The target is a DUF465 domain-containing protein from Pseudomonadota, or possibly one domain of it. The site is a mostly helical surface where leucines and methionines lie between charged residues.

Target sequence: MFADKEELIRQELYELQMEHQALDAMIHRMAGEATVDQLQIRRLKKTKLRLKDRIEHLRSELIPDLDA

The binder is a nanobody, which meets the site through its CDR2 and CDR3 loops. Numbering is sequential along each chain and follows no antibody scheme.

Starting binder: QVQLVESGGGLVQAGGSLRLSCAASESILSRYNMGWFRQAPGPEREFVATIFRITGVTYYRNSVKGRFTISRDNAKNTVYLQMNNMKPEDTAVYYCAAGRAGFSESASEYDYWGQGTQVTVSS

The predicted pose of the binder on its target:
């Protein structure tokens, strides 16, 4: 009945996942560079972790009421 | 539909500064990753800078890191490129681009493009 709310959550989840992938790719490229700023990489990894926490929270809102 | 218009290009002396603006036609700047590219005579279009849509994290081409700053003002639906300590090698047509894909230095990952603004750095 209320697919509109679920659709909005799925849209936000997709967008968060895309940015998480982007941040992961950026961190990977920086780690492969000759001059690496370890403090910046650490800060970016914390940002990536916070984004992952938001993703997991939104996923929990999509799980049907199932006794799995 | 997203339309992008760059402004602020011109002639600047080496060592000088210039600020580019990119106005979007819609108030959806928070829905797109924004980037700047440039095209000099000869070589292909090259990545300059990007700002991540959600986190606001910025990433730069190494040759401009520390000299250029990308920023955005969502209330004005505008992205900026502040260019300091400019060099003749920075001479190019600068393009604003928008895409919903993740991070990419590849121009093919961006869906919407402005018409470009010429930046010329004289020695």
């Amino acid at each position: 009945m209320f697919a509109d709310k679920e659709e909005l959550i799925r849209q936000e989840l997709y967008e968060l996942q895309m940015e998480h992938q982007a941040l992961d790719a950026m961190i990977h490229r920086m780690a492969g560079e000759a001059t690496v700023d370890q403090l910046q990489i650490r800060r970016l990894k914390k940002t990536k972790l916070r984004l992952k926490d938001r993703i997991e929270h939104l996923r929990s809102e999509l799980i049907p009421d199932l006794d799995a | 539909q997203v339309q992008l218009v760059e402004s602020g290009g011109g002639l600047v002396q080496a060592g000088g500064s210039l600020r580019l603006s990119c106005a979007a036609s819609e108030s959806i700047l928070s829905r797109y990753n924004m980037g700047w590219f440039r095209q000099a005579p000869g070589p292909e279009r090259e990545f300059v800078a990007t700002i991540f849509r959600i986190t606001g994290v910025t990433y730069y081409r190494n040759s401009v890191k520390g000299r250029f700053t990308i920023s955005r003002d969502n209330a004005k639906n505008t992205v900026y490129l502040q260019m300091n300590n400019m060099k003749p090698e920075d001479t190019a047509v600068y393009y604003c681009a928008a895409g919903r894909a993740g991070f990419s230095e590849s121009a093919s990952e961006y869906d919407y493009w402005g018409q470009g603004t010429q930046v010329t750095v004289s020695s």

Every structure and binding outcome here is computed rather than measured. Each mutant is built on and compared with the template, the best design so far. Mutations are always in the binder.

What happens to binding with glycine in place of Val57? This CDR2 valine rests against target Leu23, Met26 and Leu44.

Prediction: Binding probably deteriorates sharply. No reliable bound arrangement emerges. Glycine has no side chain, so it likely leaves this hydrophobic patch uncovered and loosens the loop.

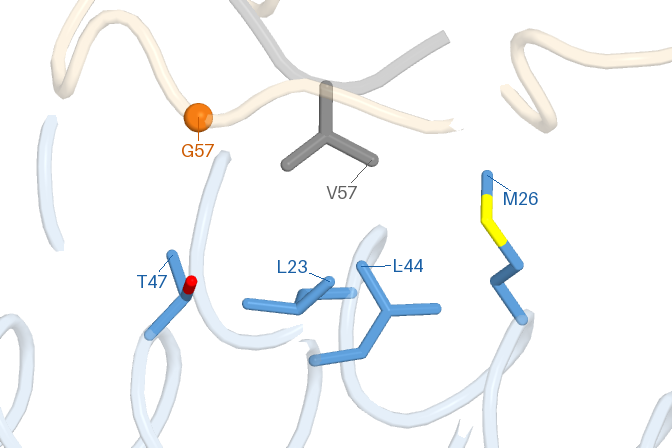
Glycine in place of Val57 near target Leu23, Met26 and Leu44, with the old side chain gray, the new residue orange and the target blue. The close-ups each come from a single predicted structure, whose polar contacts are dashed; the text counts only contacts that most of the models share.

Is a mutant with isoleucine in place of Val57 and leucine in place of Tyr59 stronger or weaker than the template? Both CDR2 residues touch target Met26.

Prediction: Much weaker. The model cannot place the binder with confidence. Both replacements are hydrophobic, which suggests that shape matters too, though either could be responsible.

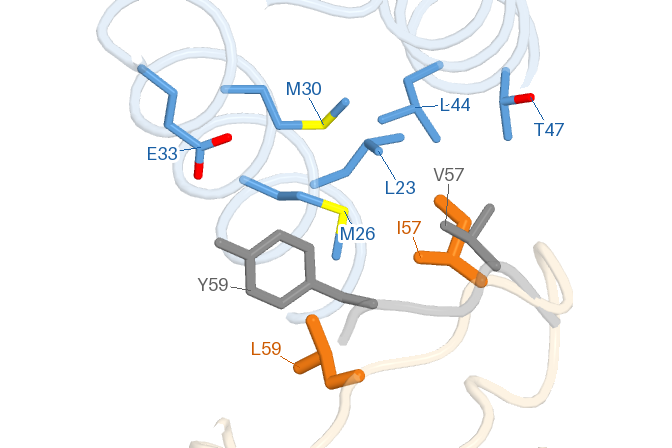
Isoleucine at 57 and leucine at 59 near target Leu23, Met26, Met30 and Leu44.

What would you expect from lysine in place of Gly99, a CDR3 residue with no steady target contact?

Prediction: Expect stronger binding, probably. Lys99 makes no steady contact either, but binder Tyr59 now reaches target Met30, and binder Ala101 meets target Met18. Replacing a flexible glycine may settle the loop. This mutant becomes the template.

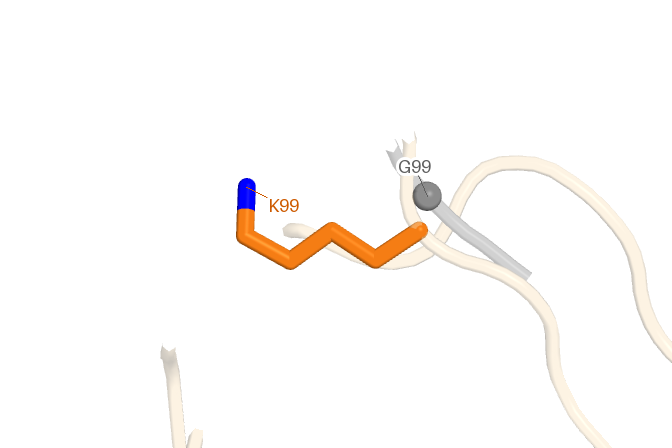
Lysine in place of Gly99, with no target residue close enough to draw.

Would leucine in place of Phe52, methionine in place of Ile54 and serine in place of Thr55 help engagement? In CDR2, Phe52 covers target Glu19, Ala22, Leu23 and Met26, and Ile54 covers target Glu15, Leu16 and Glu19. Thr55 hydrogen-bonds to target Glu19 and lies against Thr47 and Leu51.

Prediction: No, engagement seems unaffected. Leu52 and Met54 keep the same partners. Ser55 keeps the hydrogen bonds but loses target Thr47 and Leu51, probably for lack of threonine's methyl group. The template stays.

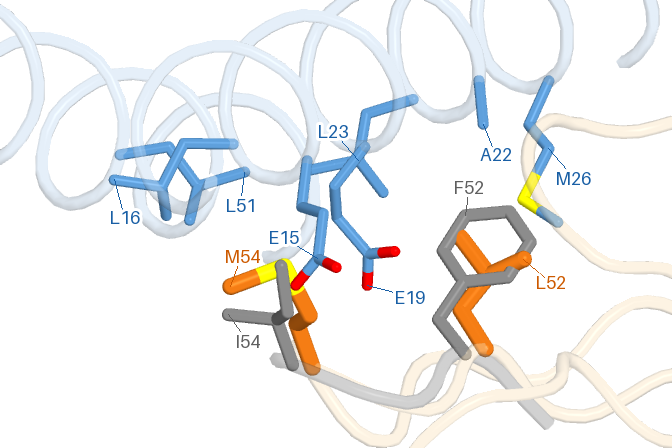
Leucine at 52 and methionine at 54 along target Glu15, Leu16, Glu19, Leu23 and Met26.

Stronger or weaker, with lysine in place of Gly102 and arginine in place of Phe103? In CDR3, the glycine grazes target Met18 and Ala22, and the ring sits on that alanine.

Prediction: Far weaker. No convincing complex forms in the model. Long, positive side chains probably suit this nonpolar spot poorly, especially near target Arg29.

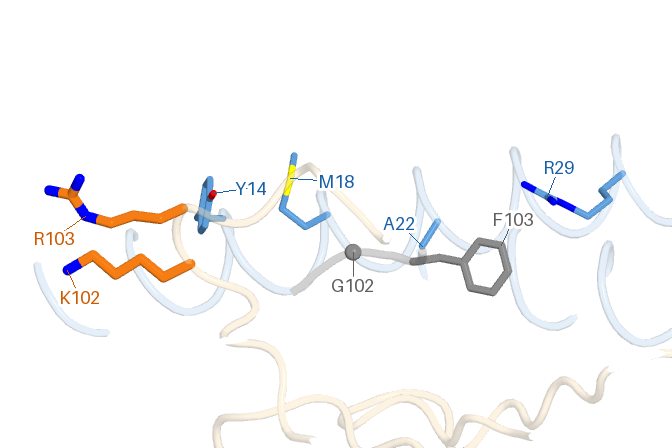
Lysine at 102 and arginine at 103, overlaid on the template's pose near target Met18, Ala22 and Arg29.

How would you rate asparagine in place of Arg53 with tryptophan in place of Val57? The CDR2 arginine forms a salt bridge with target Glu15, and the valine covers the target's Leu23 patch.

Prediction: Harmful, most likely. Asn53 only brushes target Glu19. Trp57 keeps valine's partners and adds target Gln40, while binder Tyr59 gains target Arg29. The lost salt bridge or the bulky ring may outweigh these additions.

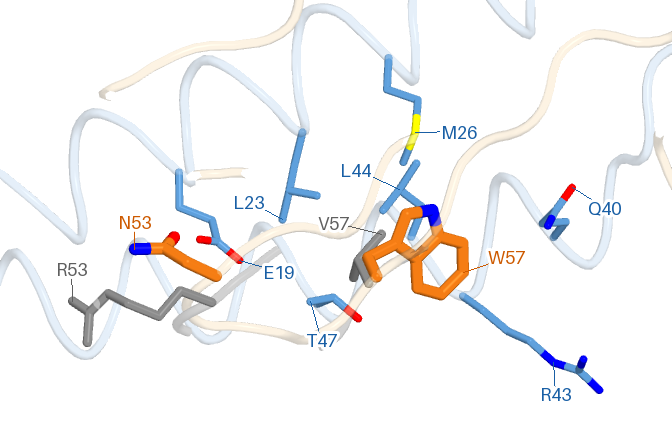
Asparagine at 53 and tryptophan at 57 near target Glu19, Leu23, Met26, Gln40 and Leu44.

What happens to binding with asparagine in place of Arg31 and lysine in place of Thr55? The CDR1 arginine skims target Gln11, while the threonine hydrogen-bonds to target Glu19.

Prediction: Binding probably deteriorates greatly. The binder's placement becomes uncertain. Lysine might seem a good partner for glutamate, but it may be too long for a snug site served by a short hydroxyl side chain. The mutation at 31 could also contribute.

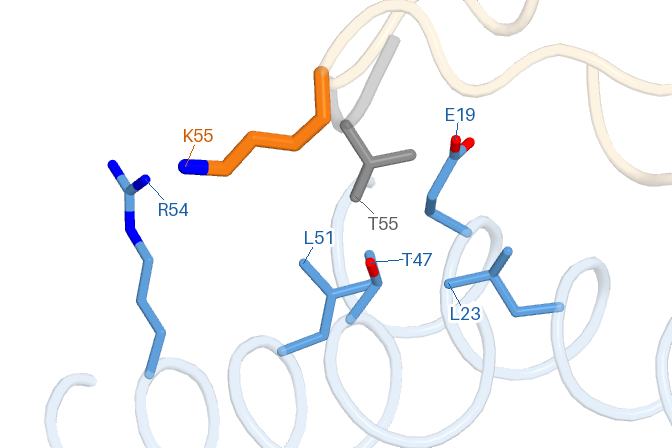
Lysine in place of Thr55 near target Glu19, Leu23, Thr47 and Leu51.

Is the binder stronger or weaker with glutamine in place of Arg31 and serine in place of Thr55? The arginine lies at the rim, and the threonine nestles against target Glu19, Thr47 and Leu51.

Prediction: Weaker. Gln31 just reaches target Glu15. Ser55 preserves the hydrogen bonds but gives up the packing. That loss may matter, although an earlier mutant with Ser55 holds level, so serine cannot be singled out.

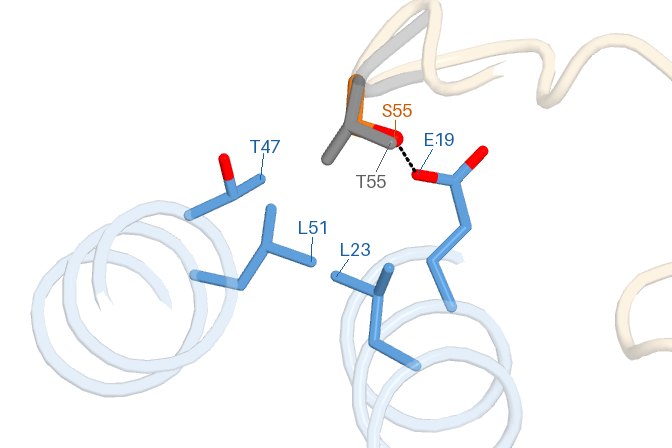
Serine in place of Thr55 near target Glu19, Thr47 and Leu51.

What would you expect from histidine in place of Phe52 and glutamine in place of Glu105? The ring lies over target Leu23 and Met26, and the CDR3 glutamate pairs with target Arg29.

Prediction: Expect much weaker binding. The model finds no dependable fit. Histidine brings polar atoms onto a hydrophobic surface and glutamine cannot form the salt bridge, and either change could contribute.

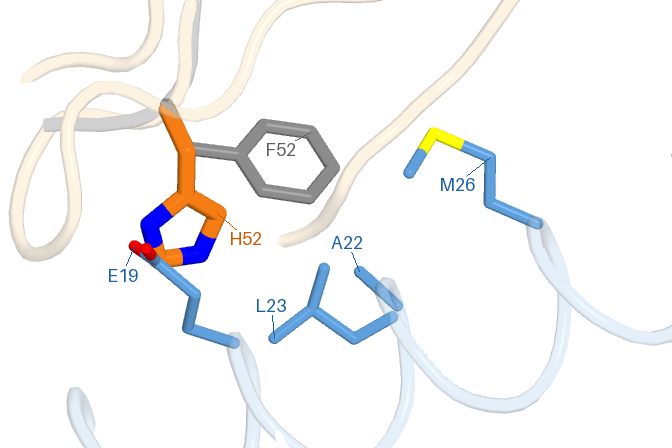
Histidine at 52, overlaid on the template's pose beside target Glu19, Ala22, Leu23 and Met26.

Would glutamine in place of Arg31, leucine in place of Gly56 and histidine in place of Gly102 help engagement? The old residues lightly touch target Gln11, Glu19, and Met18 with Ala22, respectively.

Prediction: No, they should hinder it. Gln31 and Leu56 find no steady partner, and His102 still only grazes the surface. Binder Thr55 stops packing against target Glu19, and binder Tyr59 loses target Met30. Replacing the glycines may distort the loops.

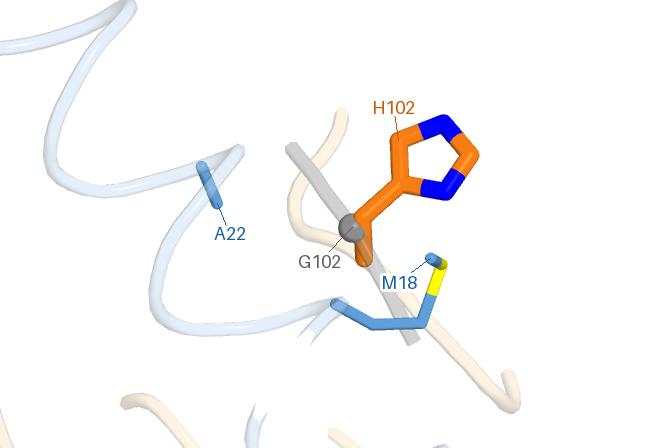
Histidine in place of Gly102 beside target Met18 and Ala22.

Stronger or weaker, with tyrosine in place of Phe52 and isoleucine in place of Phe103? Both rings touch target Ala22, and Phe52 also meets target Glu19, Leu23 and Met26.

Prediction: Weaker. Tyr52 loses target Leu23 and Met26, and Ile103 has no steady contact. Links to target Met18, Arg29 and Met30 also disappear. An added hydroxyl at 52 or a shorter reach at 103 may shift the binder.

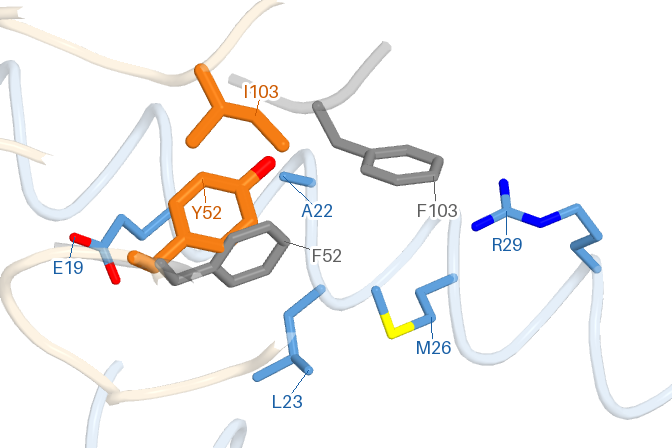
Tyrosine at 52 and isoleucine at 103 near target Ala22, Leu23, Met26 and Arg29.

How would you rate lysine in place of Arg53, leucine in place of Ile54 and isoleucine in place of Glu105? Arg53 and Glu105 form salt bridges with target Glu15 and Arg29, and Ile54 lies against target Glu15, Leu16 and Glu19.

Prediction: Beneficial, most likely. Lys53 keeps its salt bridge and Leu54 keeps the same contacts. Ile105 packs against target Arg29, as binder Tyr59 now does. Covering that arginine's hydrocarbon stem may serve as well as pairing with its charge, though no mutation is isolated. All three enter the template.

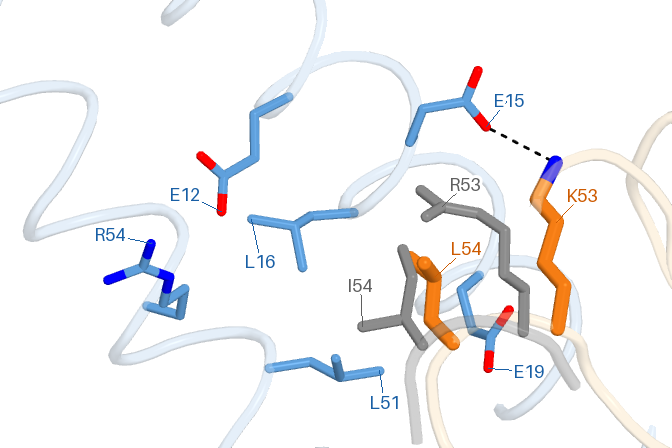
Lysine at 53 and leucine at 54 near target Glu15, Leu16 and Glu19.

What happens to binding with leucine in place of Phe52 and isoleucine in place of Leu54? Together, the old residues span the target helix from Glu15 to Met26.

Prediction: Binding probably improves. Both positions keep their partners, so the contacts do not explain the gain, which may reflect a subtly better fit. Leu52 and the restored Ile54 are carried forward.

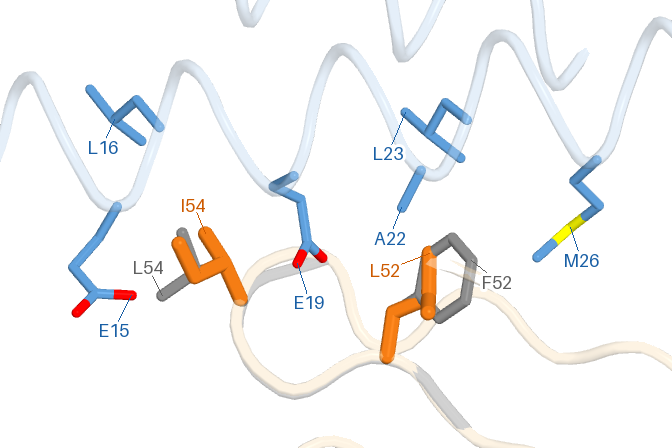
Leucine at 52 and isoleucine at 54 along target Leu16, Glu19, Ala22, Leu23 and Met26.

Is the binder stronger or weaker with methionine in place of Leu52, which touches target Glu19, Ala22, Leu23 and Met26?

Prediction: Neither, about on par. Met52 keeps target Glu19 and Met26 but loses the others. This position seems to tolerate several nonpolar shapes. Leu52 stays.

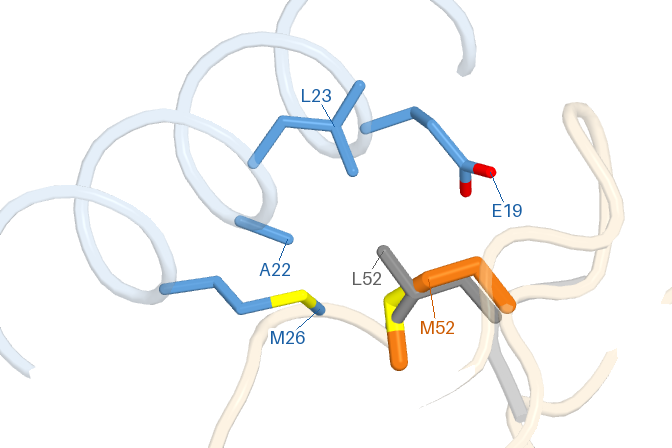
Methionine in place of Leu52 near target Glu19, Ala22, Leu23 and Met26.

What would you expect from asparagine in place of Lys53, leucine in place of Val57 and isoleucine in place of Phe103? The lysine pairs with target Glu15, the valine covers the target's Leu23 patch, and the ring now spans target Ala22, Ala25, Met26 and Arg29.

Prediction: Expect far weaker binding. No trustworthy pose is found. Removing a charge pair while reshaping two hydrophobic contacts probably costs too much, but their shares are unknown.

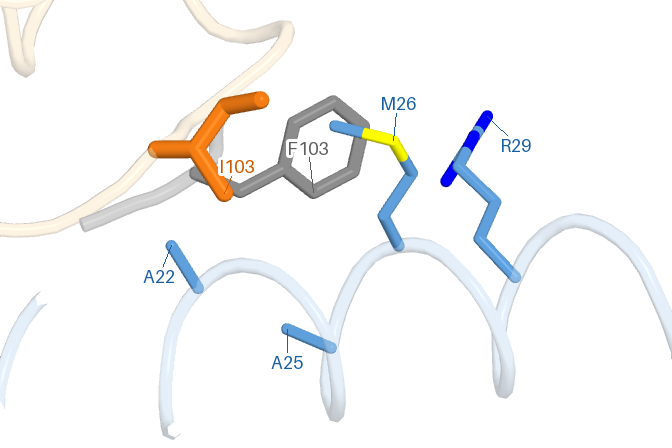
Isoleucine at 103, overlaid on the template's pose near target Ala22, Ala25, Met26 and Arg29.

Would phenylalanine in place of Ile54 help engagement? The isoleucine touches target Glu15, Leu16 and Glu19, and its backbone hydrogen-bonds to that last glutamate.

Prediction: No, it should hinder engagement. Phe54 keeps the backbone bond and most of the packing but loses target Glu15. A rigid ring probably fits here less well than an aliphatic chain.

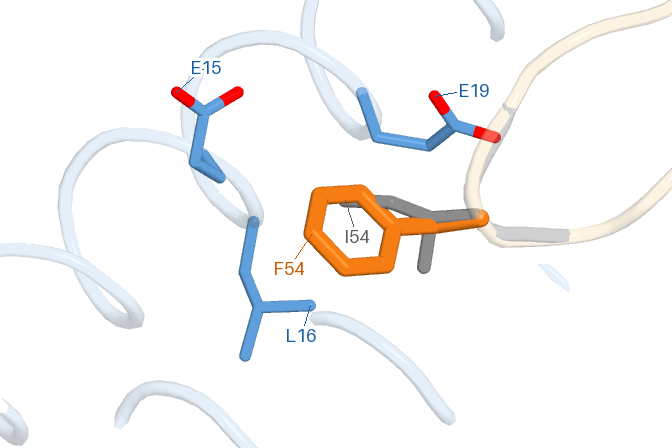
Phenylalanine in place of Ile54 beside target Glu15, Leu16 and Glu19.

Stronger or weaker, with tyrosine in place of Phe103, whose ring lies across target Ala22, Ala25, Met26 and Arg29?

Prediction: Weaker. Tyr103 trades packing against target Arg29 for a hydrogen bond to it and keeps the other contacts. That bond may not repay the cost of drawing a hydroxyl out of water.

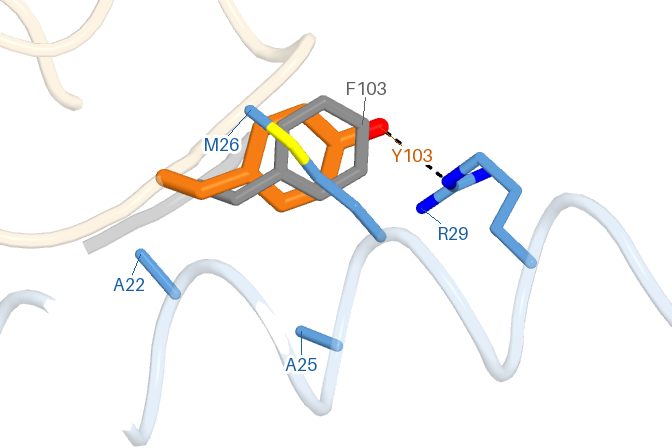
Tyrosine in place of Phe103 near target Ala22, Ala25, Met26 and Arg29.

How would you rate serine in place of Tyr59, proline in place of Gly102 and methionine in place of Phe103? Tyr59 lies against target Met26, Arg29 and Met30 and hydrogen-bonds to target Glu33. Gly102 brushes target Ala22, and Phe103 covers the helix beside it.

Prediction: Very harmful, most likely. Ser59 scarcely reaches target Met26, Met103 has no steady partner, and binder Leu52 loses target Ala22, Leu23 and Met26. Pro102 gains target Met18, and the backbone of binder Lys53 bonds to target Glu19. These gains probably cannot offset so much lost packing.

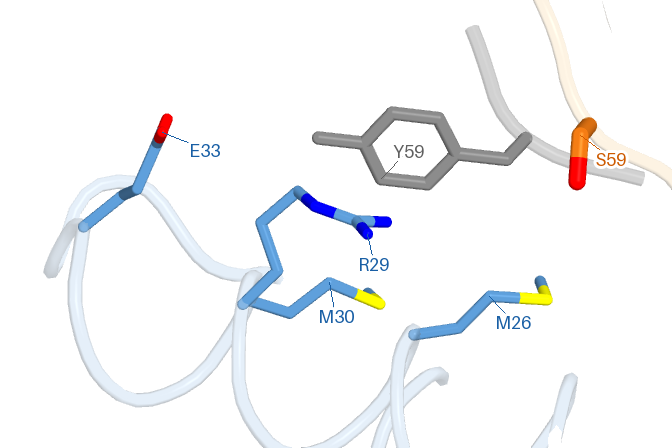
Serine in place of Tyr59 near target Met26, Arg29, Met30 and Glu33.

The best design overall is the standing template, which differs from the start by Leu52, Lys53, Lys99 and Ile105. It is predicted to bind far better than the starting nanobody, and its interface is modelled with confidence.

Final binder: QVQLVESGGGLVQAGGSLRLSCAASESILSRYNMGWFRQAPGPEREFVATILKITGVTYYRNSVKGRFTISRDNAKNTVYLQMNNMKPEDTAVYYCAAKRAGFSISASEYDYWGQGTQVTVSS

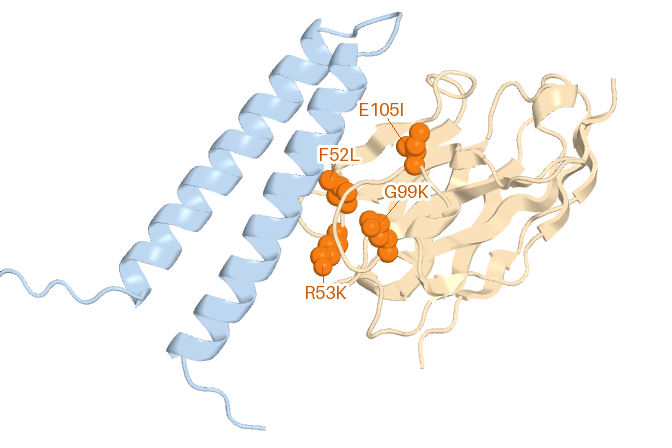
The final complex, with the target pale blue, the binder pale orange and the changed side chains as orange spheres.

The predictions favor a closely fitting hydrophobic center over target Ala22, Leu23, Met26 and Leu44. The binder supplies it with a nonpolar residue such as leucine at 52, valine at 57, tyrosine at 59 and phenylalanine at 103. Isoleucine at 54 extends it to target Leu16, and isoleucine at 105 covers target Arg29.

Around that center, the favored design meets the target's acidic residues. Binder Lys53 and Arg100 pair with target Glu15, and framework Lys65 with target Asp37. The binder's backbone at 54 and 55 and the Thr55 hydroxyl bond to target Glu19, while binder Tyr59 bonds to target Glu33. Lysine at 99 appears to help indirectly.

The predictions argue against glycine at 57, phenylalanine at 54 and tyrosine at 103. Less certainly, since these come only in combination, they disfavor polar rings at 52, losing the charge at 53, lysine at 55, larger residues at 57, losing the rings at 59 or 103, and replacing the glycines at 56 and 102.